# Fitting a nanobody to glutaredoxin-C1

A lone glutamate stands out on one face of glutaredoxin-C1, a small redox protein from flowering plants. It is the only acidic residue in a largely nonpolar site, built from helices and nearby loops, where a 120-residue nanobody is modelled to sit.

Target sequence: MSNSNSPSSSSLSMDIDESTETRINRLISEHPVIIFTRSSSCCMCHVMRNLLFTIGVHPTVIQLDDNEIPAVPTTSDHSLTPAAFIGGICIGGLESLVALHVTGHLVPKLVQVGALWN

Starting nanobody: EVQLVESGGGVVQPGGSLRLSCAASGFTISTYSMSWVRQAPGKGPEWVSSIFGDSGFILYADSVKGRFTISRDNSKNTLYLQMNSLRPEDTALYYCAKEDYDSDDGFEYSSQGTLVTVSS

Modelled complex:
């Protein structure tokens, strides 16, 4: 059920007609590793997926329209896509994932959120 | 100012080898993520391989693992792709690409590419 501050001549169902922001936040909370992208076929998205596949993780990938991208809650002033979230925390793009990996921090984060089994 | 010039493409039989080169100017390749991307006729771009900045960390697409080798020569500011055991499905226009977070897909490509044709 959605809450609406506008009176309506018809009944309003809240739970299926989610706003973009609500849908994105729900997806972030539901998936241990999720990537938002303008195009699931974009090369940077493929590189991010390949890094995770090599580690043994299969991220959820969600393609968003251009008008949905601003609703992605990034941690910086930049609207960045593709953007990865691990355990509800914005990691950022490809360079952020690679930096976590080469410094030895990516695998522990993936284990912590249950995306990897050790 | 940024220029990427590829060479080394050609026509080769299945099972053959080619080595692609990408000479860079206007920036230092060792400080950026550099990639090879290919585009077959009528298809979208397909990422092939990347080598990352100072770390030198390397990734390959599953379709080319064990057959292709990315490398760079920082003294020549040049990126390479050694392609072995070539297959007809490797036929494509090959571009080298520099990371560019301002672009839609995160890469700044060379303008021309180098054509690889593997006869079937």
């Amino acid at each position: 059920m959605s809450n609406s501050n506008s009176p309506s001549s018809s009944s309003l169902s809240m739970d299926i007609d989610e706003s973009t922001e609500t849908r994105i936040n729900r997806l972030i909370s539901e998936h241990p590793v999720i990537i938002f992208t303008r195009s699931s076929s974009c090369c940077m998205c493929h590189v991010m997926r390949n890094l995770l596949f090599t580690i043994g993780v299969h991220p959820t990938v969600i393609q968003l329209d251009d008008n949905e991208i601003p609703a992605v809650p990034t941690t910086s002033d930049h609207s960045l896509t593709p953007a990865a979230f691990i355990g509800g925390i914005c990691i950022g793009g490809l360079e952020s994932l690679v930096a976590l990996h080469v410094t030895g921090h990516l695998v522990p984060k993936l284990v912590q959120v249950g995306a990897l089994w050790n | 100012e940024v220029q990427l010039v590829e060479s080394g493409g050609g026509v080769v039989q299945p099972g053959g080898s080619l080595r692609l080169s990408c000479a860079a100017s206007g920036f230092t390749i060792s400080t950026y993520s550099m990639s090879w991307v290919r585009q077959a006729p009528g298809k979208g771009p397909e990422w092939v391989s990347s080598i990352f900045g100072d770390s030198g960390f390397i990734l390959y697409a599953d379709s080319v693992k064990g057959r292709f080798t990315i490398s760079r020569d920082n003294s020549k500011n040049t990126l390479y792709l050694q392609m072995n055991s070539l297959r007809p499905e490797d036929t494509a226009l090959y571009y080298c690409a520099k990371e560019d977070y301002d672009s839609d897909d995160g890469f700044e490509y060379s303008s021309q590419g180098t054509l690889v044709t593997v006869s079937s």

Residues are numbered sequentially along each chain, not by an antibody scheme. Every structure and every change in binding here is a prediction, not a measurement. Each design is made from, and compared with, the best one so far, called the reference.

## Ser55 to Ile and Gly106 to Tyr

The binder's Ser55 grazes target Val102, and its Gly106 grazes target Met44. So here's the deal with this variant: it is predicted to bind far worse. It cannot be placed reliably on the target. Both substitutions add bulk, so crowding is plausible, but either could be responsible.

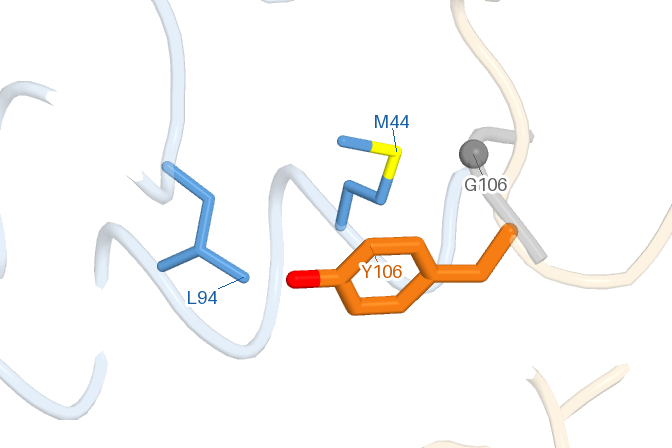
Gly106 to Tyr near target Met44 and Leu94, with the old residue in gray, the new in orange and the target's residues in blue. Throughout, dashed lines are the polar contacts of just the one model drawn; the text counts only contacts that most of the models share.

## Asp102 to Ser

Consider swapping the binder's Asp102, which has no lasting contact with the target, for Ser: predicted binding stays about the same. Serine finds no partner either, so this charge probably matters little to the interface. The reference is unchanged.

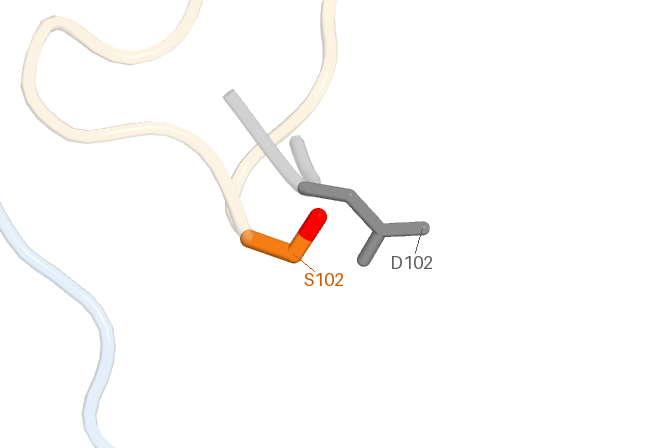
Asp102 to Ser, with no target residue close enough to draw.

## Ser55 to Arg and Tyr101 to His

Binder Ser55 lies at the fringe by target Val102, while binder Tyr101 rests against target Met44 and Glu95, the lone glutamate. The Arg and His variant is one to drop, as it is expected to bind worse. Arginine only skims target Val102 and Thr103, and histidine meets target Leu80 in place of the tyrosine's partners. Losing the larger ring may be the cost, though arginine could share the blame.

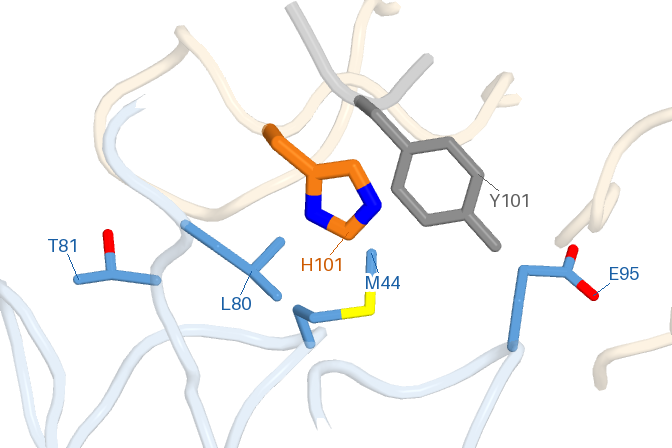
Tyr101 to His among target Met44, Leu80, Thr81 and Glu95.

## Phe52 to Tyr

The binder's Phe52 lies against target Leu94 and Val98. Under a substitution to Tyr, the interface is predicted to become much weaker. No dependable bound arrangement emerges. Tyrosine adds only a hydroxyl, which suggests that this greasy spot lacks either room or a hydrogen-bond partner for it.

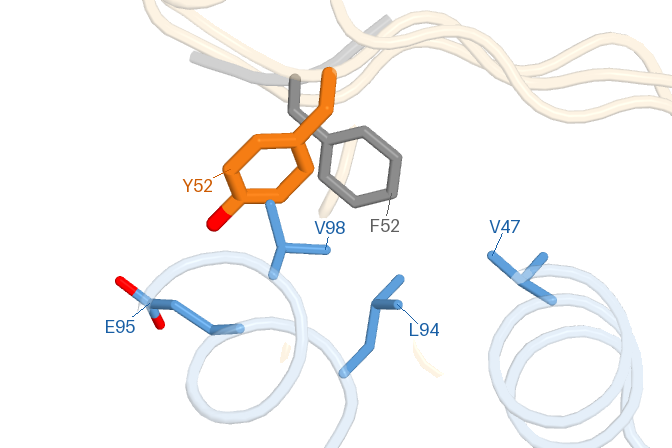
Phe52 to Tyr beside target Val47, Leu94, Glu95 and Val98.

## Gly106 to Val

Here the binder's Gly106, in faint contact with target Met44, changes alone. With Val in its place, the modelled complex seems more loosely bound. Its geometry is uncertain, but the loop may need glycine's small size or its ability to adopt unusual backbone angles.

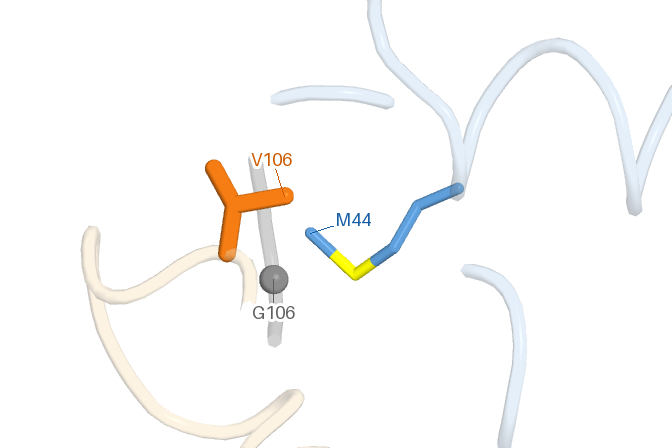
Gly106 to Val next to target Met44.

## Ser55 to Thr and Tyr109 to Gly

Both binder residues are peripheral: Ser55 brushes target Val102, and Tyr109 brushes target Cys43. The model suggests that Thr and Gly here leave affinity far lower than before. The nanobody has no clear placement, and such light contacts do not explain so large a loss.

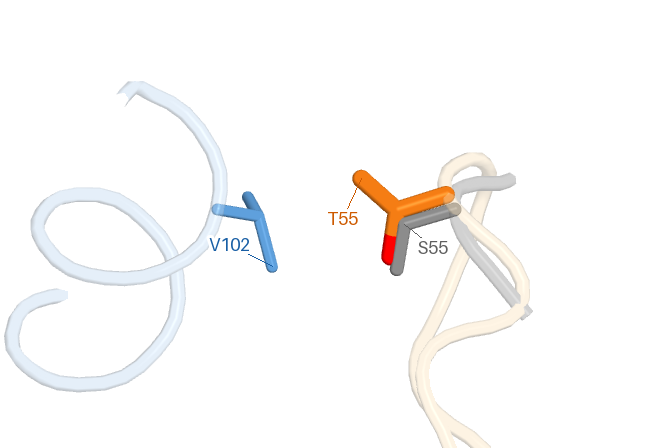
Ser55 to Thr next to target Val102.

## Ser33 to Ile and Asp105 to Asn

Binder Ser33 forms a hydrogen bond with target Glu95, and binder Asp105 leans on target Cys42. Here's the deal with this pair: computed binding is far worse. There is no trustworthy complex to inspect. Isoleucine's side chain cannot donate a hydrogen bond to the glutamate, a plausible cause, although its effect is not separated from the asparagine's.

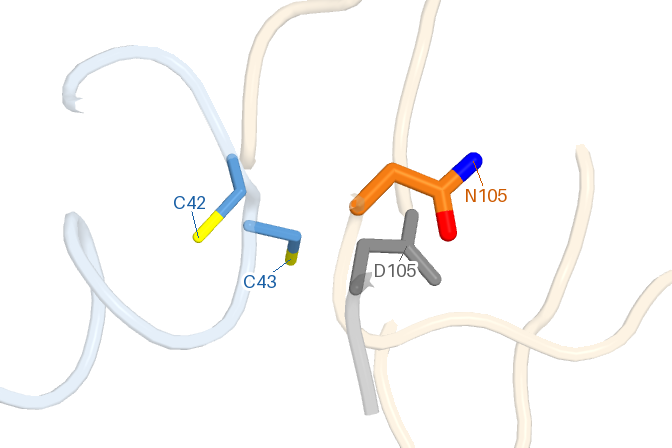
Asp105 to Asn beside target Cys42 and Cys43.

## Ser50 to Tyr

The binder's Ser50 only just reaches target Val47. Consider Tyr in its place, which is predicted to improve binding. The ring settles against target Val47, Leu94 and Val98, while binder Phe52 gives up Leu94 and picks up target Ala99 and Val102. Tyrosine probably covers nonpolar surface that serine is too short to bury. This design becomes the reference.

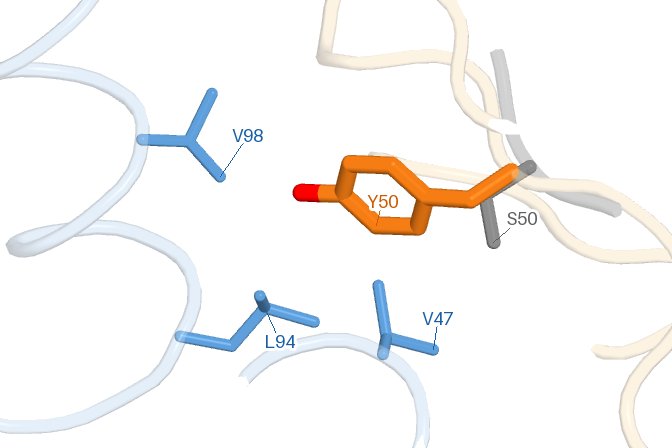
Ser50 to Tyr with target Val47, Leu94 and Val98.

## Leu59 to Lys

Binder Leu59 sits against target Leu51. The Lys variant is a discard, with far worse predicted binding. Where it would dock is unclear. The likely problem is a charge brought into a contact between leucines, where it would shed water with little in return.

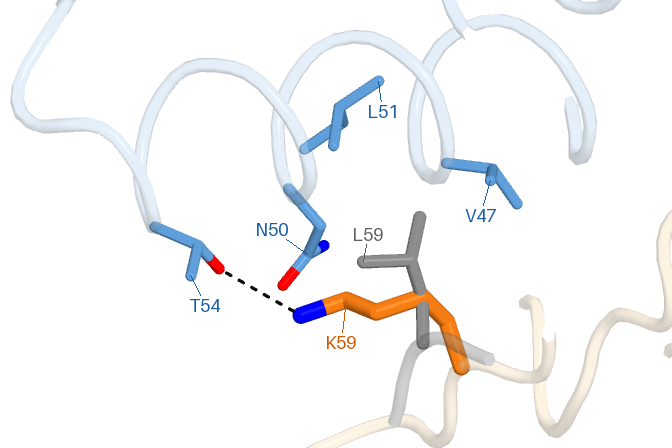
Leu59 to Lys near target Val47, Asn50, Leu51 and Thr54.

## Tyr50 to Ser and Tyr101 to Gly

Binder Tyr50 covers target Val47, Leu94 and Val98. Binder Tyr101 now touches target Met44, Leu80 and Gly93, and hydrogen-bonds to the backbone of Leu94. Under these two substitutions, the interface is expected to weaken. Ser50 hardly reaches Val47, Gly101 holds no steady contact, and binder Phe52 slips back to Leu94. The reversal at position 50 probably explains at least part of the loss, leaving the glycine's share unknown.

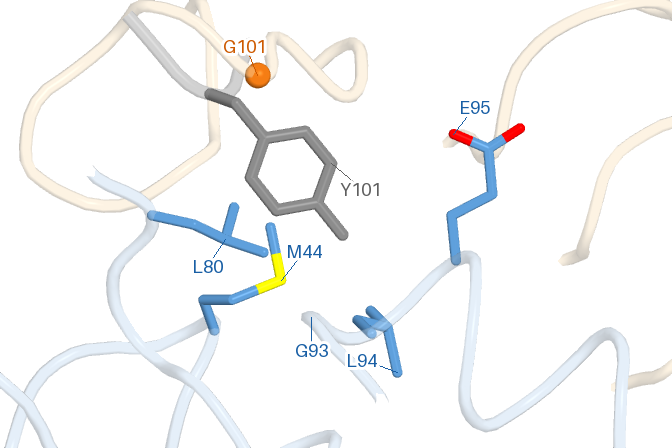
Tyr101 to Gly with target Met44, Leu80, Gly93, Leu94 and Glu95.

## Tyr32 to Ser and Phe57 to Tyr

Binder Tyr32 has no regular partner on the target, whereas binder Phe57 nestles among target Leu51, Val98, His101 and Val102. With Ser and Tyr in their places, the modelled complex seems more tightly bound. Tyr57 loses Val98, keeps the other contacts and adds a hydrogen bond to target His101, while Ser32 stays out of contact. The new bond is the likelier explanation, though neither substitution is tested alone. Both carry into the new reference.

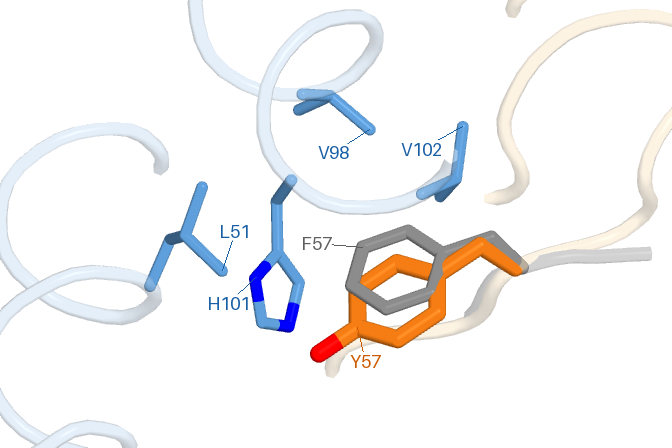
Phe57 to Tyr among target Leu51, Val98, His101 and Val102.

## Tyr50 to Ser and Tyr57 to Leu

Binder Tyr50 spans target Val47, Leu94 and Val98, and binder Tyr57 engages target Leu51, His101 and Val102. The model suggests that replacing both leaves affinity much lower. Ser50 merely grazes Val47, while Leu57 touches Val98 and Val102 without bonding to His101. The hydrogen bond from binder Ser33 to target Glu95 also disappears, so removing the two rings seems to unsettle their neighbors too.

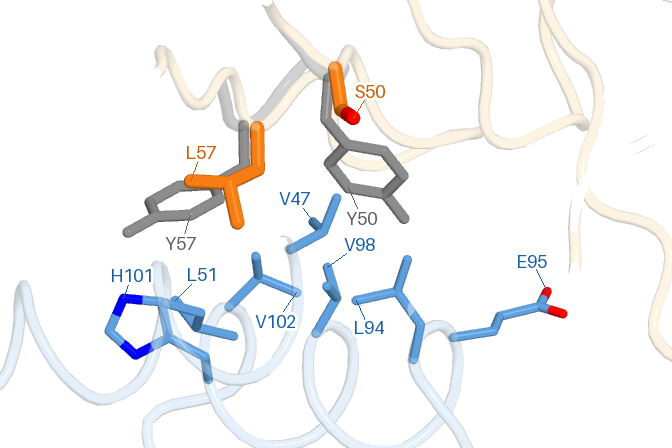
Tyr57 to Leu and Tyr50 to Ser with target Val47, Leu51, Leu94, Glu95, Val98, His101 and Val102.

## Ser33 to Gly

This substitution removes the binder hydroxyl that bonds to target Glu95. The deal with this variant is that it is predicted to bind worse. Glycine makes no lasting contact. Binder Tyr57 gains target Val98, but binder Tyr50 loses it, and binder Phe52 lets go of target Ala99 and Val102. Serine may help align the rings as well as satisfy the glutamate.

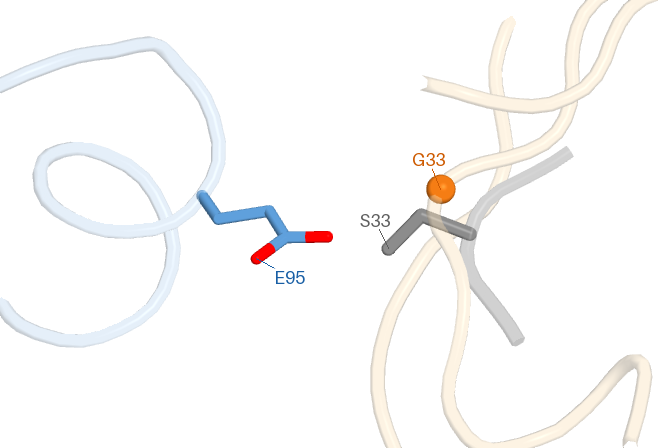
Ser33 to Gly beside target Glu95.

## Tyr57 to Ser and Tyr101 to Met

Each of these binder tyrosines combines packing with a hydrogen bond: Tyr57 to target His101, and Tyr101 to the backbone of target Leu94. Consider trading them for Ser and Met, which sharply worsens predicted binding. No convincing bound structure results. Serine is probably too short to stand in for a ring, and methionine lacks the hydroxyl, but their separate costs are unknown.

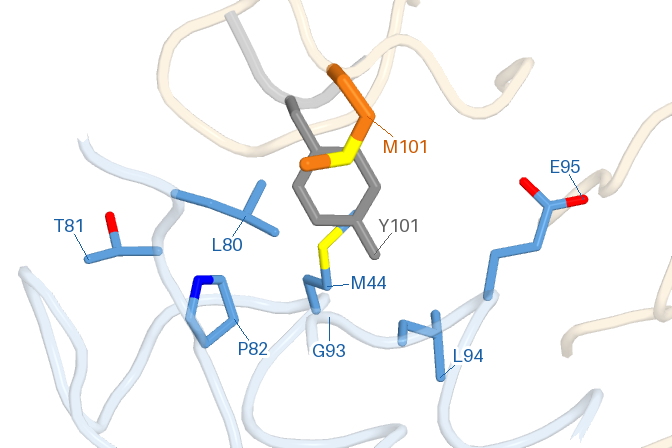
Tyr101 to Met, laid onto the reference's pose, near target Met44, Leu80, Gly93, Leu94 and Glu95.

## Glu108 to Asp and Tyr109 to Ile

Binder Glu108 makes no consistent target contact, and binder Tyr109 only brushes target Cys43. The Asp and Ile variant is a keeper, predicted to bind better, and becomes the reference. Neither new residue holds on to the target, so contacts do not explain the gain. An effect on the shape of the adjoining binder loop is possible.

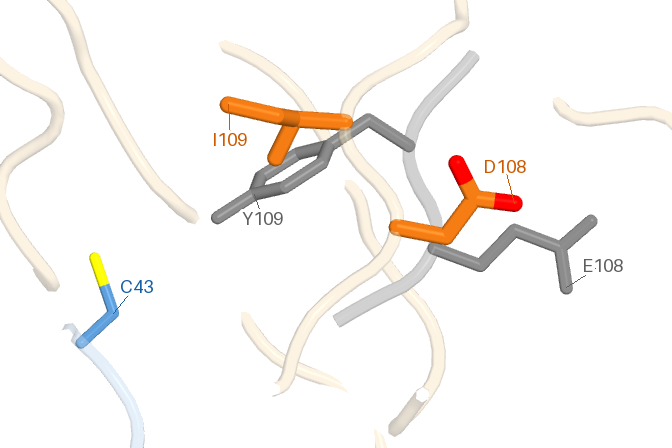
Tyr109 to Ile and Glu108 to Asp, shown with target Cys43.

## Ser33 to Asn and Gly106 to Tyr

In this reference, binder Ser33 touches target Glu95 only lightly, as binder Gly106 does target Met44. Under substitutions to Asn and Tyr, the computed interface becomes far weaker. Asn33 still skims Glu95, and Tyr106 just reaches target Arg38. Binder Tyr101 gains contact with Glu95, and binder Glu99 no longer holds its like charge near that residue. However, binder Asp105 loses its packing against target Cys43 and a hydrogen bond to that cysteine's backbone. Distortion of the loop by Tyr106 would fit the other designs that replace this glycine, though Asn33 may contribute.

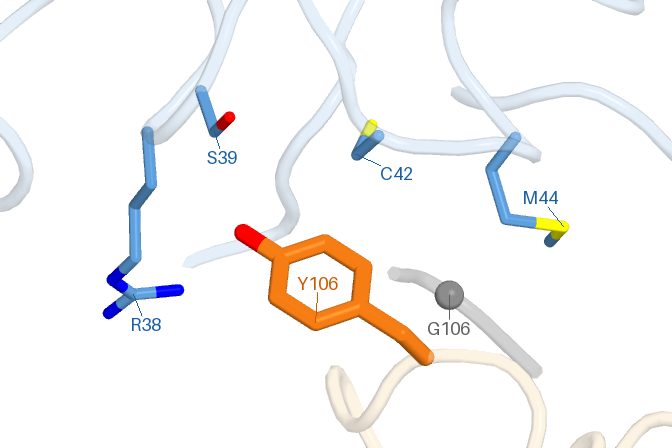
Gly106 to Tyr near target Arg38, Ser39, Cys42 and Met44.

## The resulting nanobody

The best design carries Tyr32 to Ser, Ser50 to Tyr, Phe57 to Tyr, Glu108 to Asp and Tyr109 to Ile. It is predicted to bind far better than the start.

Final sequence: EVQLVESGGGVVQPGGSLRLSCAASGFTISTSSMSWVRQAPGKGPEWVSYIFGDSGYILYADSVKGRFTISRDNSKNTLYLQMNSLRPEDTALYYCAKEDYDSDDGFDISSQGTLVTVSS

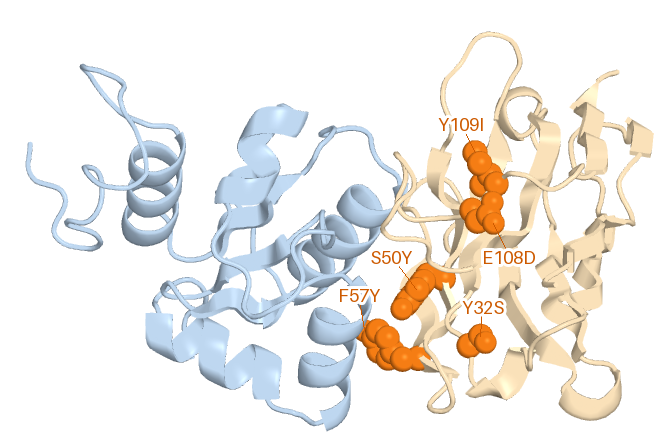
The whole final complex, with the target pale blue, the binder pale orange and side chains that differ from the start as orange spheres.

## What this target wants

The predictions favor aromatic rings across the target's nonpolar helices: binder Tyr50 on Val47 and Leu94, binder Phe52 on Val98, Ala99 and Val102, and binder Tyr57 on Leu51 and Val102, with a hydrogen bond to target His101. The binder's Leu59 adds nonpolar contact with target Leu51. Its Trp47 and Phe107, never varied, cover target Cys43 and Val47.

Around that core, they favor a small hydroxyl side chain at binder position 33, near target Glu95, and a tyrosine at binder position 101 that lies on target Met44 and bonds to the backbone of Leu94 and Glu95. Glycine is preferred at binder position 106, next to where Asp105 grips the backbone of target Cys43 and Met44.

They argue against a hydroxyl on the binder's Phe52, a lysine at 59, bulk at 106 and stripping away the interface tyrosines. No replacement of binder Ser55 appears in an improved design, though none is tried alone.